# Changing a minibinder against UPF0311 protein D6760_02620

The target is the bacterial UPF0311 protein D6760_02620.

Target sequence: MSVLRVPEGPPHLVPLFEMSVDLAAPEIIGPVPEGVRMNLYVTGGWFRGERISGKVLPVGGDWLTLRADGVGQLDVRATVETDDGALVYTWYSGLLYLGEEQRRALERGEMPGGPFRLVTAPMYRTADSRYAWLNQVMAVGRGWSDGSTVEYRVFAVDPAGD

Starting minibinder sequence: GLISKSELFRLIQRQARLARKRLDPDGAFMFKLFAFALFFSIPADSDDEISEEEYERFERRLDRAFDYYLRRAR

All structures and binding outcomes here are computed predictions, not measurements.

## 1. S41R

Binder S41, on helix 2, rests against target P26 and I28. Does S41R improve binding, or is it a liability?

Prediction: It's a serious liability, and the starting design remains the baseline. R41 still touches target I28 and hydrogen-bonds to the backbone of target P26, while binder R72 gains a bond to the backbone of target P33. The new bonds apparently cannot offset the cost of fitting a long, charged side chain here.

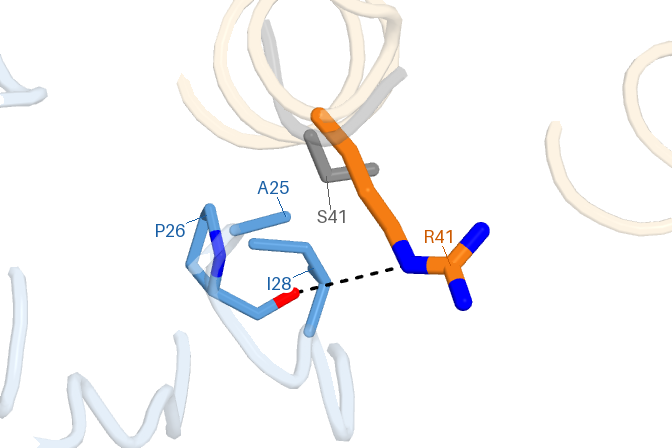
S41R beside target A25, P26 and I28, with the old side chain gray, the new one orange and target residues blue. In every panel, a dashed line is a polar contact in that particular model; the discussion ignores those that don't recur across predictions.

## 2. M30L

Binder M30, on helix 2, lies against target G35, R67 and A68. Suppose someone swapped in leucine: would that be an upgrade for binding?

Prediction: Yes, an upgrade, and M30L joins the baseline. L30 keeps those neighbors and adds target V36, while binder D26 now meets target A68. Leucine is branched and less flexible than methionine, so it may fill this spot better while giving up less freedom on binding.

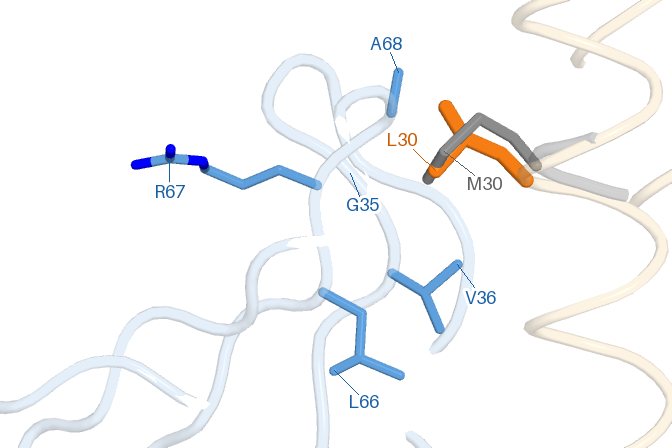
M30L among target G35, V36, L66, R67 and A68.

## 3. S41R

With L30 in place, binder S41 still touches target P26 and I28. Does S41R raise binding in this setting?

Prediction: It doesn't; it lowers it sharply, and the baseline stands. R41 bonds to the backbone of target P26 but leaves target I28, and binder F40 loses contact with target P26. Arginine seems to disturb the close fit of this end of helix 2.

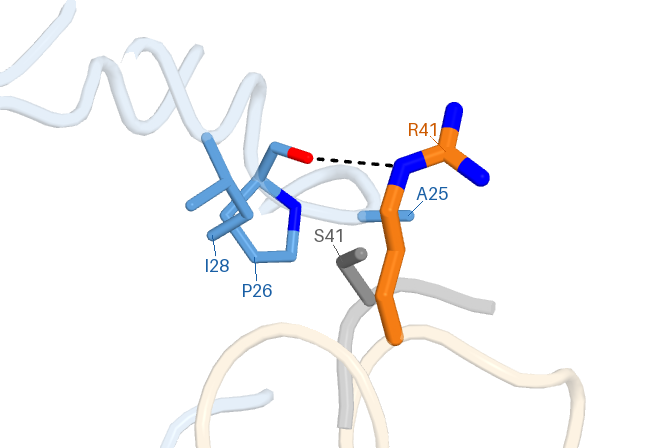
S41R near target A25, P26 and I28.

## 4. Y68N

Binder Y68, on helix 3, leans on target P31 and V32. What is the best estimate: does Y68N strengthen, weaken or preserve binding?

Prediction: It weakens it greatly, by this estimate, so Y68 stays. The mutant cannot be placed reliably on the target, leaving no new contacts to read. Aromatic rings stack well against proline, and a small, polar asparagine probably cannot replace that broad surface.

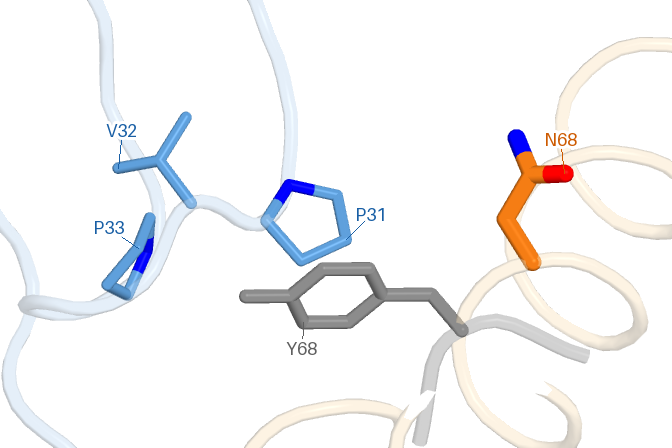
Y68N with target P31, V32 and P33.

## 5. F9Y/L33V

Binder F9, on helix 1, only grazes target M111, while binder L33, on helix 2, contacts target L66 and L106. What is the impact of F9Y/L33V on binding strength?

Prediction: Binding strength increases, and both changes join M30L in the baseline. Y9 settles against target M111 and hydrogen-bonds to its backbone. V33 keeps target L66 and trades L106 for V36. Binder F29 also gains target L66 and L98, and binder A37 reaches target I28. The tyrosine hydroxyl may anchor helix 1, and the smaller valine may let helix 2 sit closer, but neither change can be credited alone.

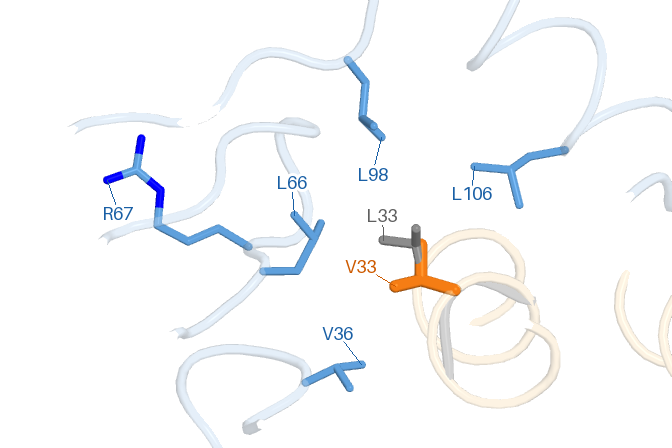
L33V among target V36, L66, R67, L98 and L106.

## 6. A44M

Binder A44 sits in a loop and has no lasting contact with the target. Does the A44M mutant gain or lose affinity compared with the baseline?

Prediction: Neither; modelled affinity is conserved, and the change is not kept. M44 finds no steady partner either, although binder A37 picks up target M38. A larger hydrophobic side chain presumably offers little when it has no target surface to cover.

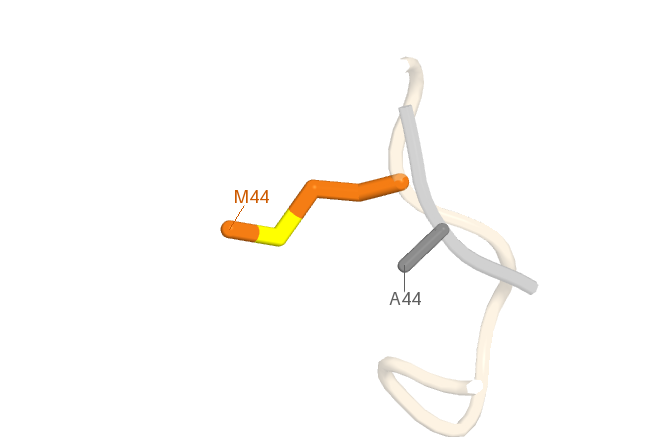
A44M, with no target residue close enough to be drawn.

## 7. R20N/F34V

Binder R20, on helix 1, hydrogen-bonds to the backbone of target E107. Binder F34, on helix 2, covers target I28, G30, P31 and V36. Does R20N/F34V improve binding, or is it a liability?

Prediction: Neither; it's about neutral, and the baseline stands. N20 preserves the backbone bond, but V34 touches only target V36. Binder L30 also loses target R67, and binder F39 loses target M111. The contacts do not explain why this thinner interface fares as well.

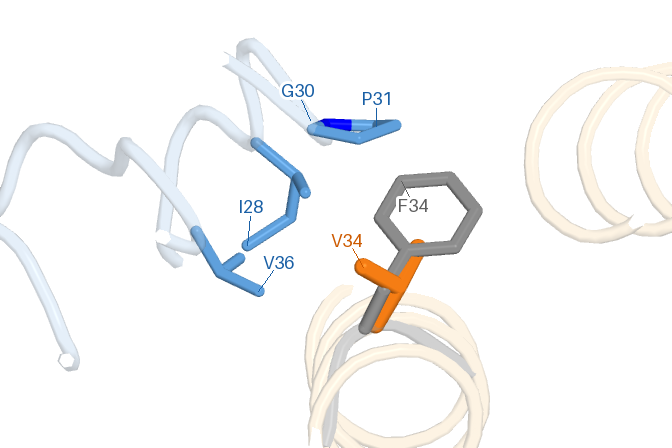
F34V beside target I28, G30, P31 and V36.

## 8. S41R/A44M

Binder S41 meets target P26 and I28, while binder A44 has no steady partner. Suppose someone swapped in S41R/A44M: would that be an upgrade for binding?

Prediction: No, a downgrade, and neither change is kept. R41 retains both neighbors and bonds to the backbone of target P26, while M44 stays unengaged. Since A44M alone is predicted to be neutral, arginine is the likely cause, even with the original contacts intact.

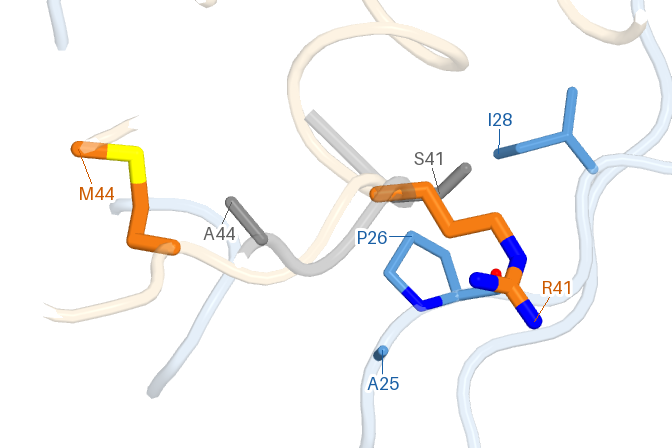
S41R/A44M, with target A25, P26 and I28.

## 9. S41R

In the baseline carrying F9Y/M30L/L33V, binder S41 lies against target P26 and I28. Does S41R by itself raise binding?

Prediction: It doesn't; it lowers it, so S41 stays. R41 touches target P26 and bonds to its backbone, but loses target I28. Across the arginine mutants, predicted binding falls whether or not that last contact survives, which suggests that bulk or charge is the underlying problem.

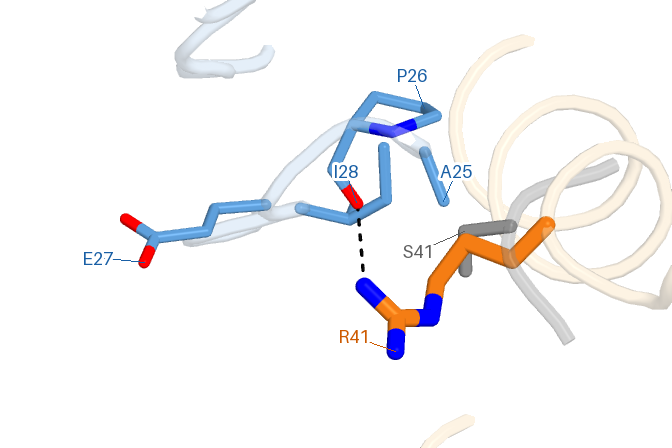
S41R alongside target A25, P26, E27 and I28.

## 10. K5L

Binder K5, early in helix 1, makes no consistent contact with the target. At a best estimate, does K5L strengthen, weaken or preserve binding?

Prediction: It preserves it, by this estimate, and the baseline is unchanged. L5 also stays off the interface, which probably explains why removing the charge matters little. Binder Q13 gains a hydrogen bond to the backbone of target G109, without evident benefit.

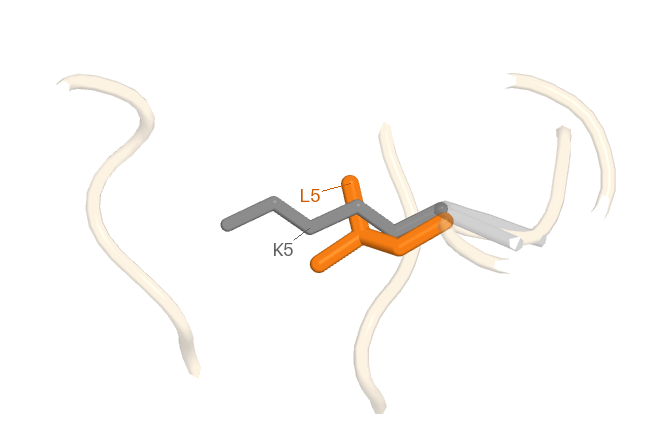
K5L, with no target residue near enough to appear.

## 11. K32A/A44M

Binder K32, on helix 2, touches target L106 and hydrogen-bonds to its backbone. Binder A44, in the loop, has no regular partner. What is the impact of K32A/A44M on binding strength?

Prediction: Binding strength is essentially unaffected, and neither change is carried forward. A32 loses the bond but still touches target L106, and M44 remains unengaged. Binder Q13 bonds to the backbone of target G109, while binder F29 and A37 reach target R103 and M38, respectively. The lysine's bond may be worth little, or these additions may compensate.

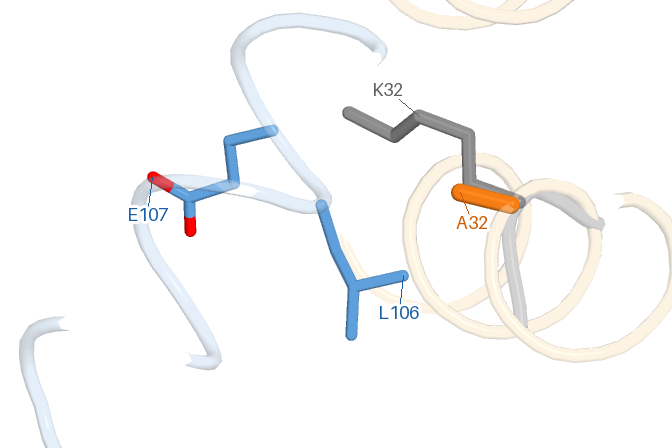
K32A next to target L106 and E107.

## 12. F36H/Y68L

Binder F36, on helix 2, nestles among target L106, G109, E110, M111 and P112. Binder Y68 contacts target P31 and V32 and bonds to the latter's backbone. Does the F36H/Y68L mutant gain or lose affinity?

Prediction: It loses a great deal of affinity, and the baseline stands. H36 keeps its neighbors and adds bonds to the backbone of target G109 and E110, whereas L68 retains only target P31. Among other shifts, binder K32 trades its backbone bond for a salt bridge with target E107, and binder F29 and F40 lose target L106 and M111, respectively. Losing the tyrosine is a plausible cause, given Y68N, but burying a more polar histidine could also contribute.

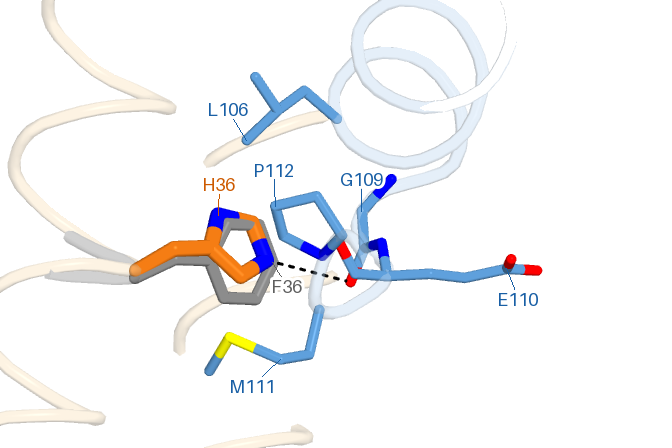
F36H among target L106, G109, E110, M111 and P112.

## 13. A44M/E52A

Neither binder A44, in the loop, nor binder E52, on helix 3, steadily contacts the target. Does A44M/E52A improve binding, or is it a liability?

Prediction: Neither; it's neutral, and the pair is not adopted. M44 and A52 likewise form no lasting contacts. The glutamate's negative charge probably lies too far from the interface to matter much.

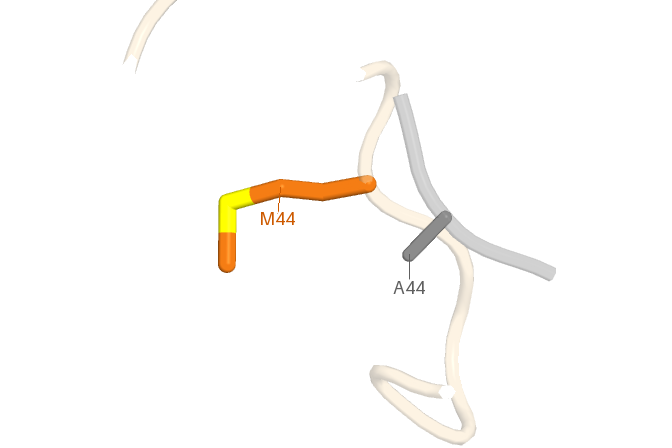
A44M, with no target residue within drawing range.

## 14. F29L/L30M

On helix 2, binder F29 spans target L66, A68, G70, L98 and L106, while binder L30 meets target G35, V36, R67 and A68. Suppose someone swapped in F29L/L30M: would that be an upgrade for binding?

Prediction: No, a downgrade, so F29 and L30 stay. L29 reaches only target L106, although M30 keeps the leucine's neighbors. Binder V33 loses target V36, and binder A37 loses target I28. Leucine seems too small to span the ring's largely hydrophobic patch, but the mutant also undoes the favorable M30L, so both changes may share the cost.

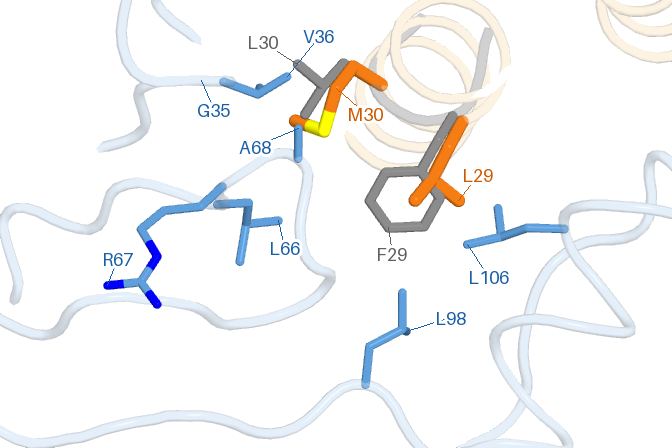
F29L/L30M with target G35, V36, L66, R67, A68, L98 and L106.

## 15. A65L

Binder A65, on helix 3, sits against target P31. Does A65L raise binding?

Prediction: It doesn't; it lowers it severely, and A65 is retained. No dependable bound arrangement emerges for this mutant. In the baseline, binder F34, Y68 and Y69 also gather around target P31, so there is probably room for alanine's methyl group but not for leucine.

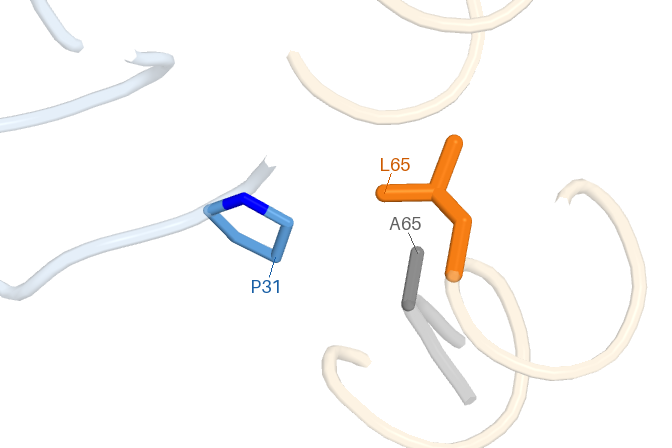
A65L beside target P31.

## 16. Q15R/A73S

Binder Q15, on helix 1, and binder A73, at the end of helix 3, both lack steady target contacts. Is Q15R/A73S estimated to strengthen, weaken or preserve binding?

Prediction: It preserves it, by this estimate, and the baseline carries on unchanged. Neither R15 nor S73 finds a regular partner. The added charge and hydroxyl are presumably accommodated by the surrounding water.

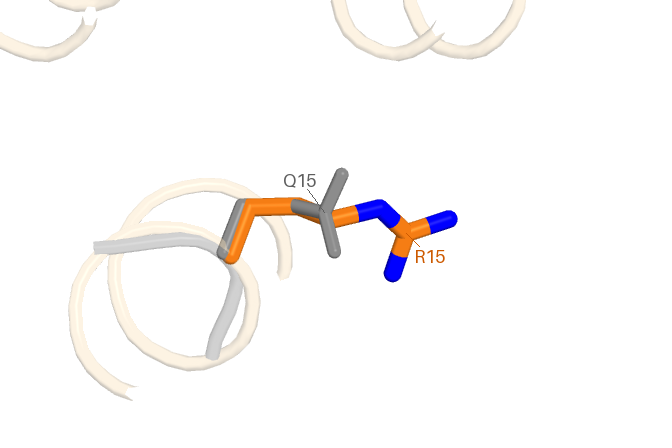
Q15R, with no target residue close enough to show.

## 17. K32A

Binder K32 rests on target L106 and bonds to its backbone. What impact does K32A alone have on binding strength?

Prediction: Binding strength is about the same, and K32 stays. A32 keeps the contact without the bond. Binder F29 and A37 again reach target R103 and M38, respectively, while binder F40 loses target M111. Together with K32A/A44M, this suggests that the lysine's charge and hydrogen bond are dispensable.

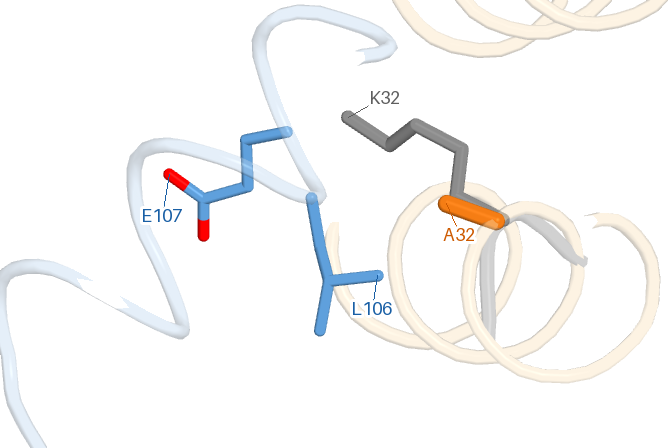
K32A with target L106 and E107.

## 18. L18E

Binder L18, on helix 1, has no persistent contact with the target. Does the L18E mutant gain or lose affinity compared with the baseline?

Prediction: Neither; expected affinity is conserved, and the change is left out. E18 does not engage the target either, though binder R72 gains a bond to the backbone of target P33. The position is probably exposed enough to accept either a hydrophobic or a charged side chain.

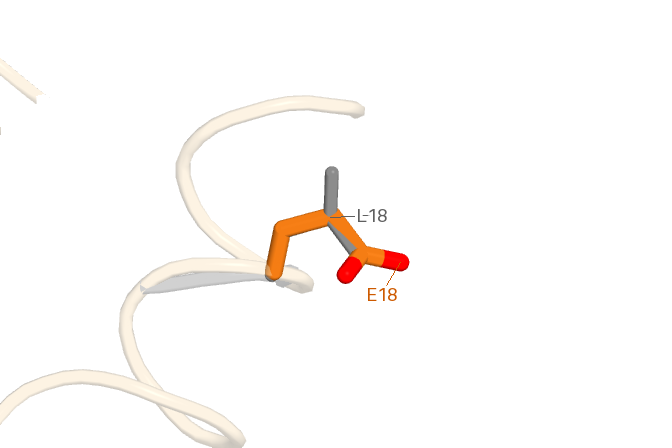
L18E, with no target residue near enough to be drawn.

## 19. F34R/F36A

Binder F34 covers target I28, G30, P31 and V36, while binder F36 fits against target L106 and the loop from G109 to P112. Does F34R/F36A improve binding, or is it a liability?

Prediction: It's a major liability, and the baseline stands. The mutant has no reliable placement on the target. Arginine would bring charge onto a nonpolar patch, and alanine would leave the target loop largely uncovered. Either could account for the result, and their effects cannot be separated here.

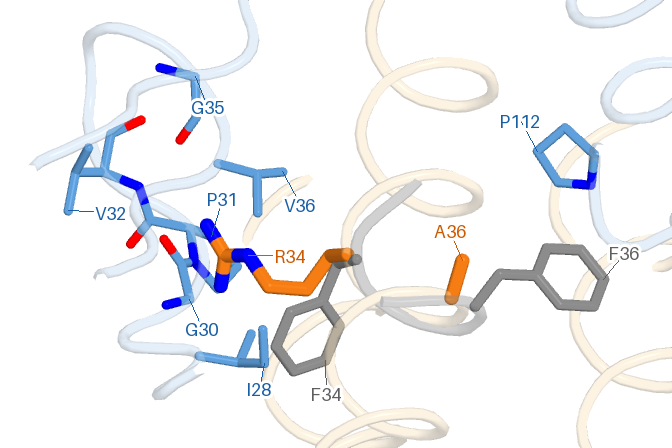
F34R/F36A laid onto the baseline's pose, with target I28, G30, P31, V32, G35, V36 and P112.

## Which design comes out best, and what does this target want?

The best design carries F9Y/M30L/L33V. It is predicted to bind better than the starting design, and its interface is modelled with confidence.

Final sequence: GLISKSELYRLIQRQARLARKRLDPDGAFLFKVFAFALFFSIPADSDDEISEEEYERFERRLDRAFDYYLRRAR

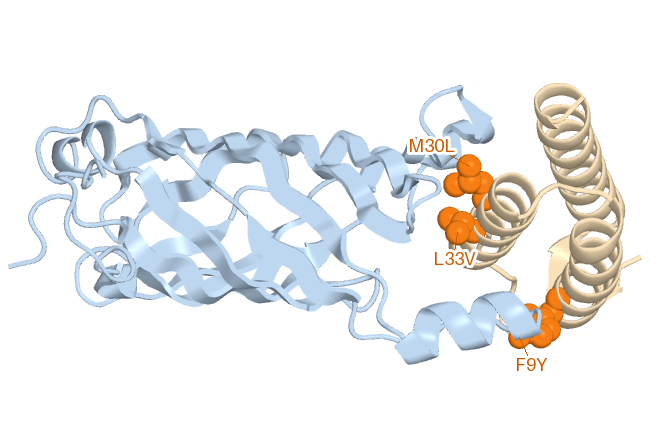
The whole final complex, with the target pale blue, the binder pale orange and the side chains that differ from the start as orange spheres.

The predictions favor a closely fitted, mostly hydrophobic helix 2. On the binder, that means an aromatic F29 toward target L66, L98 and L106, leucine over methionine at position 30, and probably an aromatic F36 against the target loop around M111, although F29 and F36 are never changed alone. A compact V33 and a hydrogen-bonding Y9 are favored as a pair. Around target P31, the predictions favor a small A65 and an aromatic Y68 on binder helix 3.

Binder positions 5, 15, 18, 32, 44, 52 and 73 tolerate the changes tried without predicted gain, as do 20 and 34 in R20N/F34V. The predictions argue against arginine in place of the binder's small S41, leucine's bulk at 65, losing the tyrosine at 68, and the pairs F29L/L30M and F34R/F36A. On this surface, an extra hydrogen bond does not appear to make up for a side chain that fits poorly.